Scientist: The target is a MarR family DNA-binding transcriptional regulator from Bryocella elongata.

Target sequence: MIGKAATTRRLTHAVRDLLLAYKATLEEAVRPHGLTLPQLRMLHAVSEQNEVSAATIARLCHVTPQTLQAMLTRAVREGWIVRGTTQRNHRILTVSLTPEGENLLAIGQKAAIEIEDRMWSGVPRKALEETIEILERGTAGVGAPRTEQC

Starting binder sequence: SDQEEFRQLSRELVGVMKRSRDDQLAFDAHKEQRALQKALTSGAISGAEALDRLRRLIAGLAEAVEREQAQ

A model of the two together, with the target as the first chain:
């Protein structure tokens, strides 16, 4: 017989282990393409908005503006993105994906989907929905708001 | 086909953009390529016109990049 406190502890360990396994597996899947998980997240953020400010990308990626600038500089060098201003908004640095960046994003998204399909194989949709609710309640209970991007 | 050639030239353009040290120049070239793609897809320009304009864009950017690397 395991009490609620012991069960809560086991759940916390299971969530940590799940996240670590997912991240490691996805990172291995995209590493041959020269892509890291933070870079994949950045490419995704850029793709969501065709003309997106660097400040907005930093917020979506949960990184400081300084960290994002280093990531963007590397992505420009690799030919994944372009950055500049438009005549309409010459004060705002704008970022767009190149065709190479779009292709890398698609590869990373496909890898993520394939891994997620394996992780939850045989789990009914209703059970997944209930699990989501439980995890979201736990996040709110920590006192940190859940961001809308999750 | 014109679509296949347009895609190949677009990849060539990206290769030239990567050699540029001028971020704004690369950004503007990319934006023009996107406009050409949109015009070609909608039928606003012919395949021949789209290819000609894309070739001119590549040549102009390559010339600018060569000037950068010479100095």
């Amino acid at each position: 017989m395991i009490g609620k406190a012991a069960t809560t502890r086991r759940l916390t360990h299971a969530v940590r282990d799940l996240l670590l396994a997912y991240k490691a597996t996805l990172e291995e899947a995209v590493r041959p393409h020269g892509l890291t998980l933070p870079q994949l997240r950045m490419l995704h953020a850029v793709s969501e908005q065709n003309e997106v400010s660097a400040a907005t990308i930093a917020r979506l990626c949960h990184v400081t503006p300084q960290t994002l600038q280093a990531m963007l500089t590397r992505a420009v060098r690799e030919g994944w993105i372009v950055r500049g201003t438009t005549q309409r908004n010459h004060r705002i640095l704008t970022v767009s994906l190149t065709p190479e960046g779009e292709n890398l994003l698609a590869i990373g998204q496909k890898a993520a989907i394939e891994i997620e399909d394996r992780m939850w194989s045989g789990v009914p949709r209703k059970a997944l929905e209930e699990t989501i609710e439980i995890l979201e309640r736990g996040t709110a209970g920590v006192g940190a708001p859940r961001t809308e991007q999750c | 086909s014109d679509q296949e050639e347009f895609r190949q030239l677009s990849r060539e353009l990206v290769g030239v953009m990567k050699r540029s040290r001028d971020d704004q120049l690369a950004f503007d070239a990319h934006k023009e390529q996107r406009a050409l793609q949109k015009a070609l897809t909608s039928g606003a320009i012919s395949g021949a016109e789209a290819l000609d304009r894309l070739r001119r864009l590549i040549a102009g950017l390559a010339e600018a990049v060569e000037r950068e690397q010479a100095q």

Colleague: Every structure and binding effect we discuss is predicted, and none is measured.

Scientist: What's the binding verdict on giving the binder phenylalanine in place of Met17 and serine in place of Asp23?

Colleague: Very unfavorable: much weaker predicted binding, with no reliable pose. Met17, in the first helix, only grazes target Val82 and Thr98, while Asp23, in the second, forms a salt bridge with target Arg83. Serine lacks the charge for that, though the bulky ring could also be responsible.

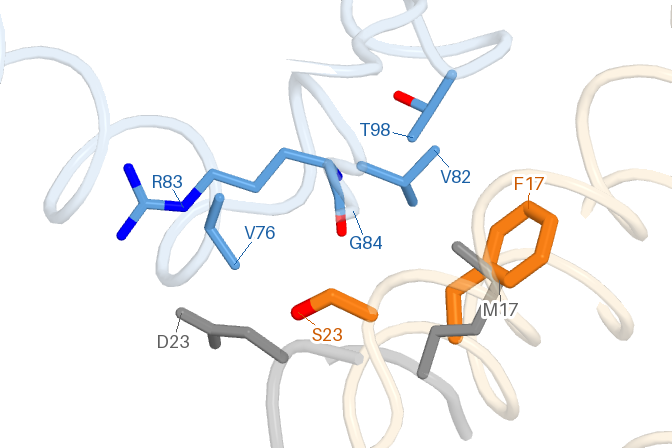
Phe17 and Ser23 near target Val82, Arg83 and Thr98, with old side chains gray, new ones orange and target residues blue. In every panel, a dashed line is a polar contact in that particular model; a bond that most other predictions lack is treated as absent in the text.

Scientist: How do glutamine in place of Gly15 and threonine in place of Ala26 affect recognition of the target?

Colleague: Predicted recognition improves, and this becomes the baseline. Gln15 brushes target Glu100, where glycine had no steady contact, and Thr26 grazes target Val82 just as alanine did. Such light contacts explain little. Replacing glycine may steady the first helix, but neither change can be credited alone.

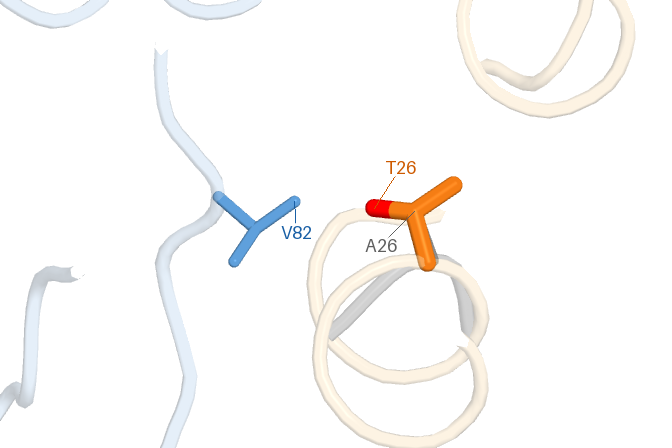
Threonine in place of Ala26, beside target Val82.

Scientist: What do histidine in place of Gln24 and glycine in place of Arg34 do to affinity?

Colleague: They lower predicted affinity sharply, leaving no dependable pose. Gln24 rests on target Gly84 and hydrogen-bonds to Thr85, including its backbone, while Arg34 pairs with target Glu102. Histidine may not reproduce the amide's geometry, and glycine both removes the charge and tends to loosen a helix.

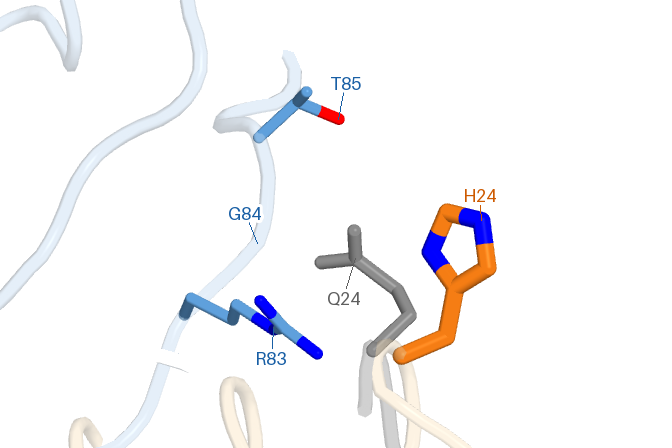
Histidine in place of Gln24, overlaid on the baseline pose by target Gly84 and Thr85.

Scientist: If the baseline acquires methionine in place of Thr26, which way would binding move?

Colleague: Downward, the prediction says. Threonine only skims target Val82, whereas methionine reaches over to pack against target Val76. The new hydrophobic contact brings no net benefit, perhaps because the longer chain disturbs how the helix sits.

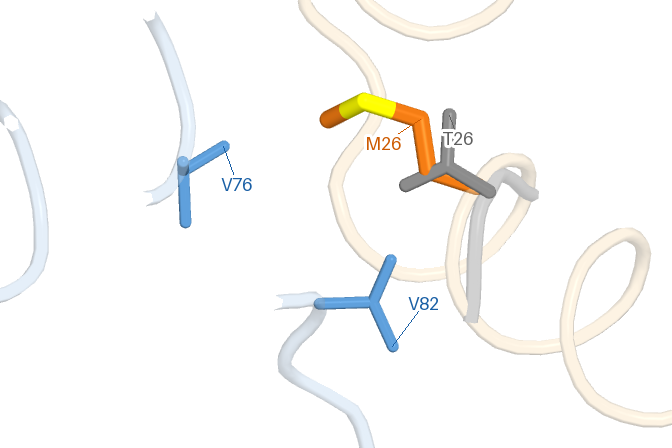
Methionine in place of Thr26, with target Val76 and Val82.

Scientist: And the verdict on isoleucine in place of Thr26?

Colleague: Much weaker predicted binding, without a credible pose. Isoleucine branches like threonine but is larger and has no hydroxyl. Space beside target Val82 may be limited, and isoleucine would bend out of the way less easily than methionine.

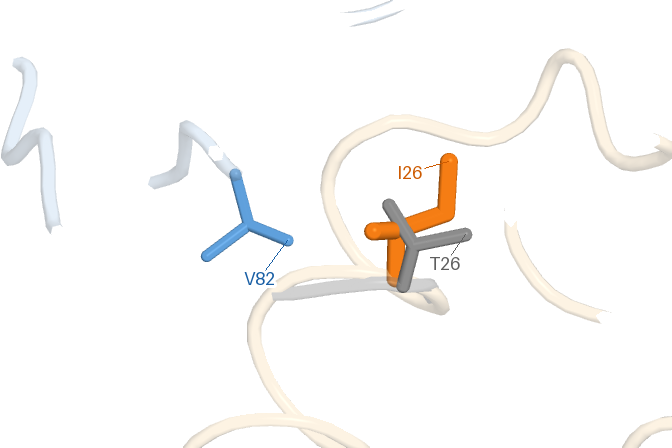
Isoleucine in place of Thr26, overlaid on the baseline pose beside target Val82.

Scientist: How does recognition respond to aspartate in place of Met17 and lysine in place of Thr26?

Colleague: It suffers badly in the prediction, and the pose becomes uncertain. In this baseline Met17 packs against target Val82, with Thr26 lightly touching the same residue. Putting charges beside that nonpolar side chain is probably costly, though either change might be enough.

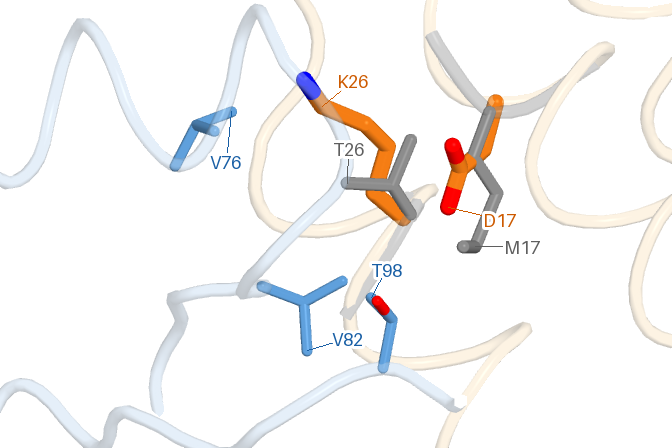
Asp17 and Lys26 overlaid on the baseline pose, near target Val76, Val82 and Thr98.

Scientist: What happens to affinity with glutamate in place of Gln15 and glycine in place of Lys18?

Colleague: Computed affinity falls steeply, and no convincing pose emerges. Lys18 lies against target Glu78 and Gly79, and glycine has no side chain to cover them. Glu15 also puts a negative charge near target Glu100, so both changes plausibly suit this acidic patch poorly.

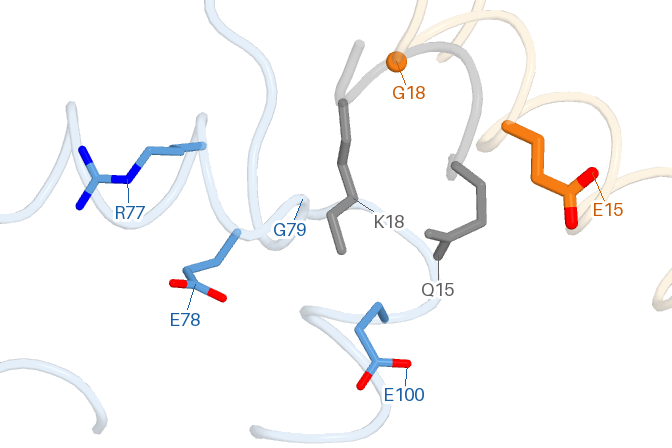
Glu15 and Gly18, with target Glu78, Gly79 and Glu100.

Scientist: Suppose the baseline takes lysine in place of Gln24 and glutamate in place of Arg34. Where does binding go?

Colleague: Far downward, most likely, with no trustworthy pose predicted. Lysine can donate hydrogen bonds but cannot accept them as glutamine does, which may matter at target Thr85. Glu34 meanwhile replaces the salt bridge to target Glu102 with possible repulsion.

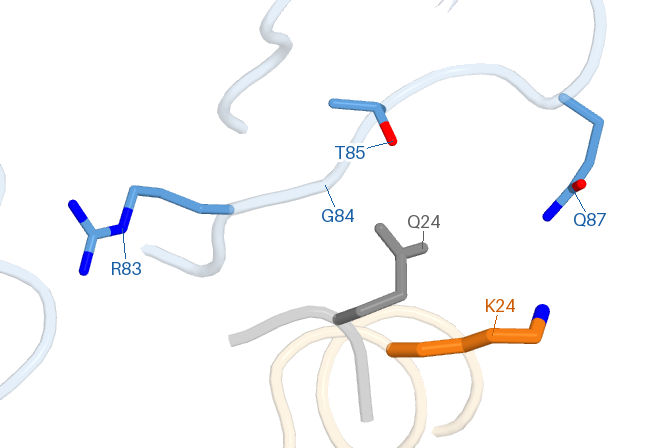
Lysine in place of Gln24, near target Gly84, Thr85 and Gln87.

Scientist: What's the verdict on glutamine in place of Arg34 and isoleucine in place of Leu36?

Colleague: Favorable: stronger predicted binding, so both enter the baseline. Gln34 gives up the salt bridge to target Glu102 and makes no steady contact, and neither leucine nor isoleucine at 36 engages the target. The contacts don't explain the gain, but that salt bridge is evidently dispensable here.

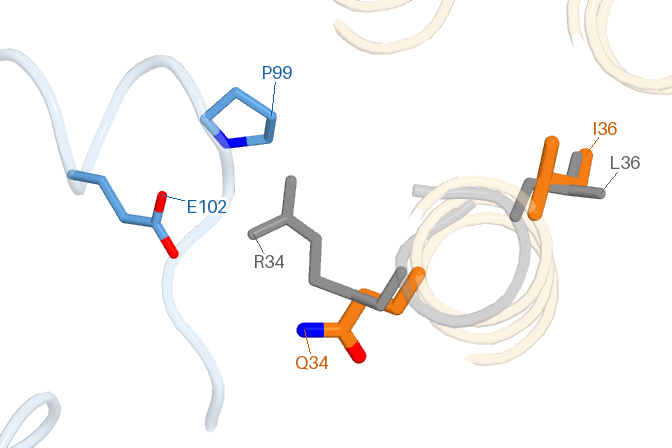
Gln34 and Ile36, with target Pro99 and Glu102.

Scientist: Can you help me understand how isoleucine in place of Asp23 affects recognition?

Colleague: Predicted recognition suffers greatly, and the binder has no well-defined pose. Aspartate both packs against target Arg83 and pairs with its charge, and isoleucine could offer only the packing. Since this change comes alone, it suggests that the charge pairing matters.

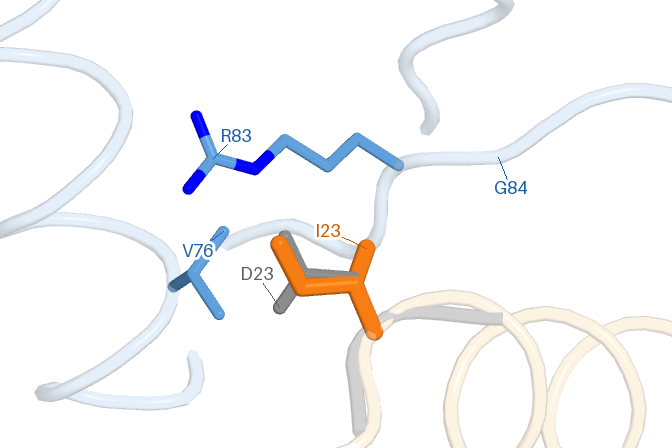
Isoleucine in place of Asp23, overlaid on the baseline pose near target Arg83.

Scientist: What do arginine in place of Gln24 and tyrosine in place of His30 do to affinity?

Colleague: They cut predicted affinity heavily, with no reliable pose. Gln24 hydrogen-bonds to the backbone of target Thr85. His30 packs on target Val82 and Thr98 and bonds to the backbone of Leu97. Both replacements are larger and may not fit. Every replacement of Gln24 so far fares badly, but always alongside another change.

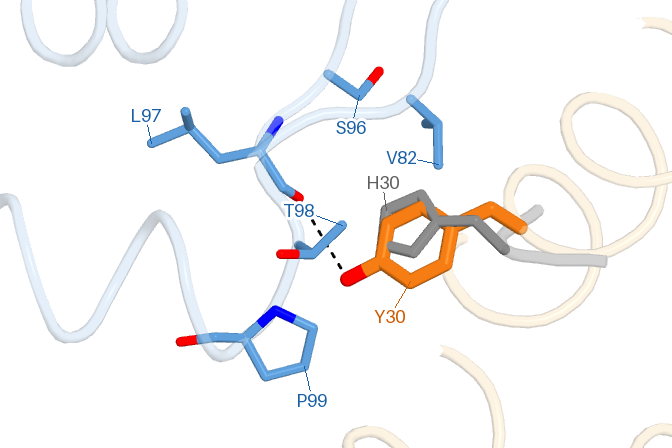
Tyrosine in place of His30, with target Val82, Leu97 and Thr98.

Scientist: Which way would binding move with arginine in place of both Gln15 and Lys18?

Colleague: Downward, by the prediction. Arg18 keeps lysine's packing on target Glu78 and Gly79 and adds a hydrogen bond to the backbone of Arg77, while Arg15 loses glutamine's light touch on target Glu100. Those contacts don't readily explain the decline, and extra positive charge near these acids is no guarantee of improvement.

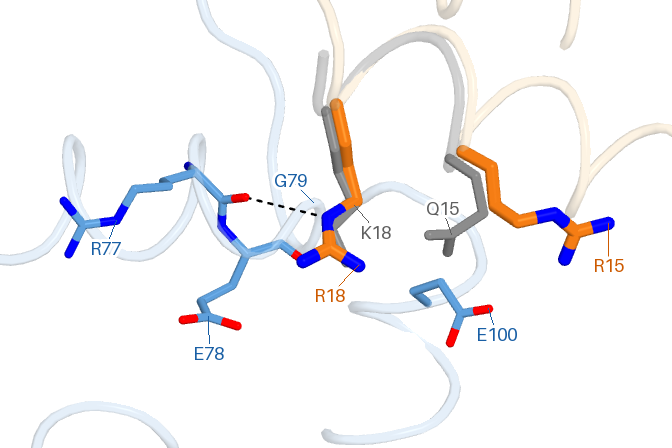
Arg15 and Arg18, with target Arg77, Glu78, Gly79 and Glu100.

Scientist: What's the binding verdict on valine in place of His30?

Colleague: Stronger predicted binding, making this the baseline. Valine keeps the packing on target Val82 and Thr98 but gives up the hydrogen bond to Leu97. Elsewhere, the binder's Val14 and Gln33 gain packing on target Pro99, and Gln34 gains a hydrogen bond to target Ser96. Asp23 loses its packing on target Arg83 but keeps the salt bridge. A compact nonpolar side chain seems to let its neighbors settle against the target.

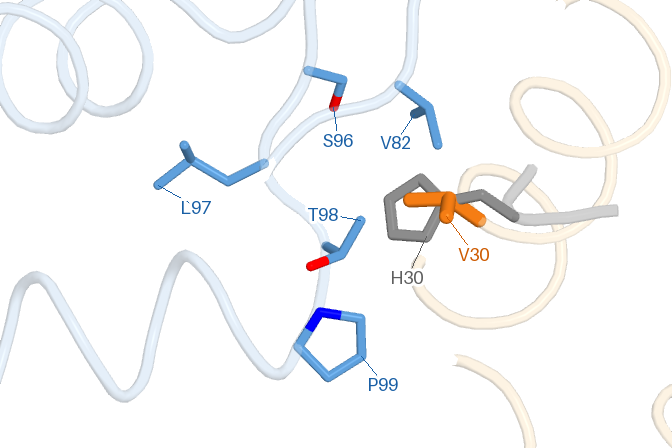
Valine in place of His30, with target Val82, Ser96, Leu97, Thr98 and Pro99.

Scientist: How is recognition affected by lysine in place of Phe27?

Colleague: It is predicted to suffer severely, with no credible pose. The ring, midway along the second helix, spreads over target Val82, Arg83, Gly84, Thr86 and Thr94. Glycine's lack of a side chain probably leaves room for a flat ring on this strand. Lysine cannot cover the same surface and brings a positive charge near target Arg83.

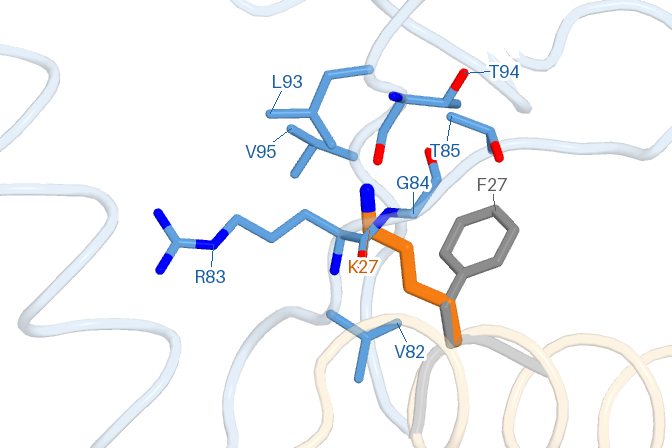
Lysine in place of Phe27, overlaid on the baseline pose by target Val82, Arg83, Gly84 and Thr94.

Scientist: What do threonine in place of Asp28 and tyrosine in place of Val30 do to affinity?

Colleague: They lower computed affinity a great deal. Thr28 loses aspartate's faint contact with target Thr85. Tyr30 keeps valine's contacts, reaches target Pro99 and bonds to the backbone of Leu97, and the binder's Asp23 and Lys31 gain contacts too. However, its Ser10 and Val14 come off target Pro99, and Val14 also leaves target Gly79. The ring may be pushing the first helix away, though Thr28 could contribute.

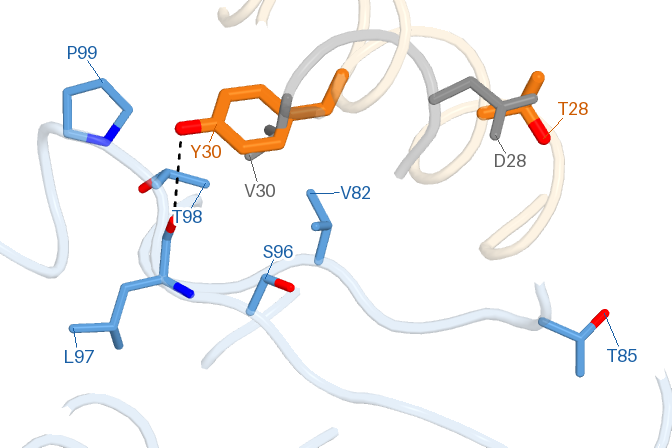
Thr28 and Tyr30, with target Val82, Thr85, Leu97, Thr98 and Pro99.

Scientist: If the baseline gains glycine in place of Lys31 and glutamate in place of Ala48, where would binding head?

Colleague: Steeply downward, the prediction says. Glycine removes the salt bridge from Lys31 to target Glu51 and may weaken the second helix. Position 48, in the third helix, has no steady target contact before or after, so any effect there is probably indirect.

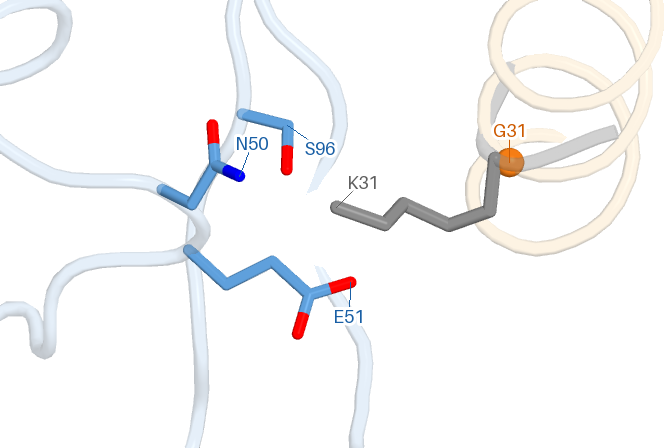
Glycine in place of Lys31, near target Asn50, Glu51 and Ser96.

Scientist: What's the verdict on tyrosine in place of Arg11 and serine in place of Asp23?

Colleague: Much weaker predicted binding, and no dependable pose. Arg11 lies against target Glu100, where tyrosine would offer no complementary charge. Serine again removes the salt bridge to target Arg83, which fits the other results at 23, although tyrosine's share is unknown.

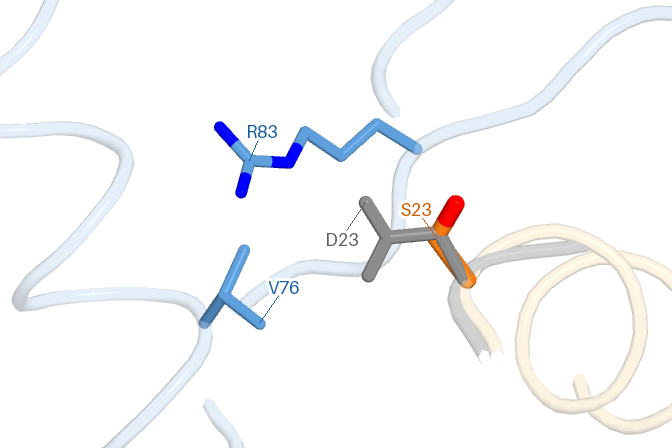
Serine in place of Asp23, overlaid on the baseline pose near target Val76 and Arg83.

Scientist: How does recognition fare with valine in place of Phe27 and arginine in place of Gln34?

Colleague: Far worse in the prediction, with the pose unresolved. Valine is hydrophobic but probably too small to span the ring's patch from target Val82 to Thr94. Gln34 now hydrogen-bonds to target Ser96 and the backbone of Leu97, so restoring arginine may carry its own cost.

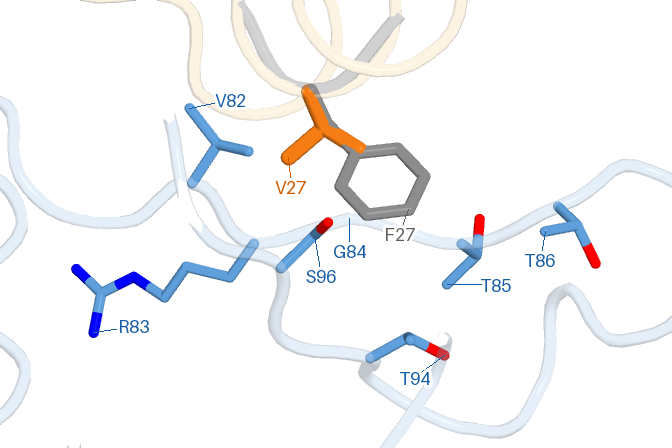
Valine in place of Phe27, overlaid on the baseline pose by target Val82, Gly84, Thr86 and Thr94.

Scientist: What does threonine in place of Val30 do to affinity?

Colleague: Nothing meaningful; predicted affinity holds steady, and the baseline keeps valine. Threonine still packs on target Val82, though no longer on Thr98. Their similar shapes suggest that compactness matters more here than being wholly nonpolar.

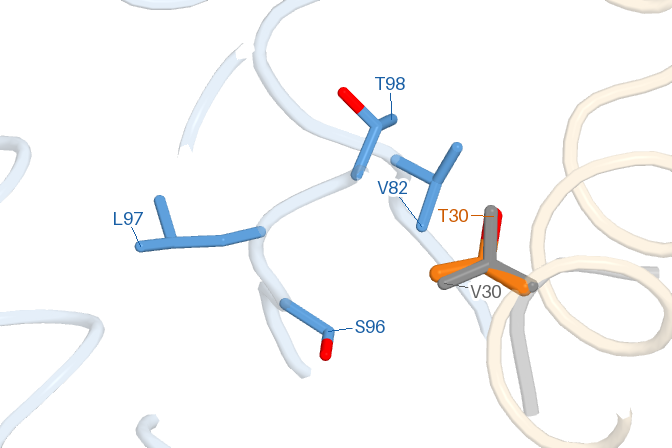
Threonine in place of Val30, with target Val82 and Thr98.

Scientist: Which design comes out best overall?

Colleague: The one carrying Gln15, Thr26, Val30, Gln34 and Ile36. It is predicted to bind far better than the start, with a confidently modelled interface.

Final binder sequence: SDQEEFRQLSRELVQVMKRSRDDQLTFDAVKEQQAIQKALTSGAISGAEALDRLRRLIAGLAEAVEREQAQ

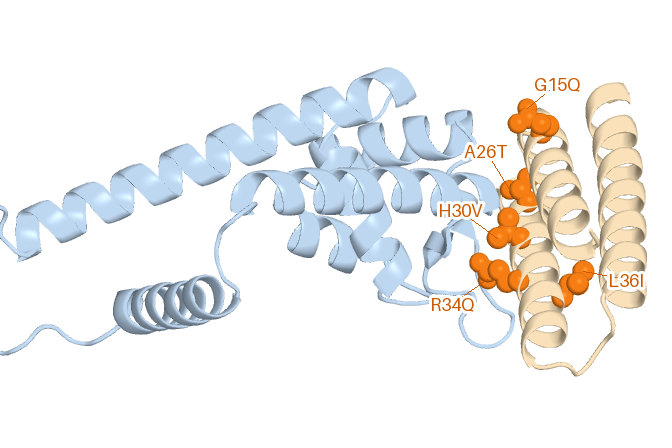
The whole final complex, with the target pale blue, the binder pale orange and side chains that differ from the start as orange spheres.

Scientist: So what does this target want from a binder?

Colleague: The predictions favor a broad aromatic ring at binder position 27, over the target strand from Val82 to Gly84, and an acidic residue at 23, facing target Arg83. They favor a compact side chain at 30, valine or threonine, and a small one at 26.

With less certainty, since these come from paired changes, they favor glutamine at 24 for target Thr85, glutamine at 34 for target Ser96 and Leu97, and lysine at 31 for target Glu51. In the first helix, the best model has Ser10, Arg11, Val14, Met17 and Lys18 covering target Glu78, Gly79 and Thr98 through Glu100.

They argue against bulk at 26 or 30, new charges beside target Val82, and glycine at contacting helix positions. An added contact isn't enough on its own: the predictions appear to favor side chains that let both helices rest on the target together.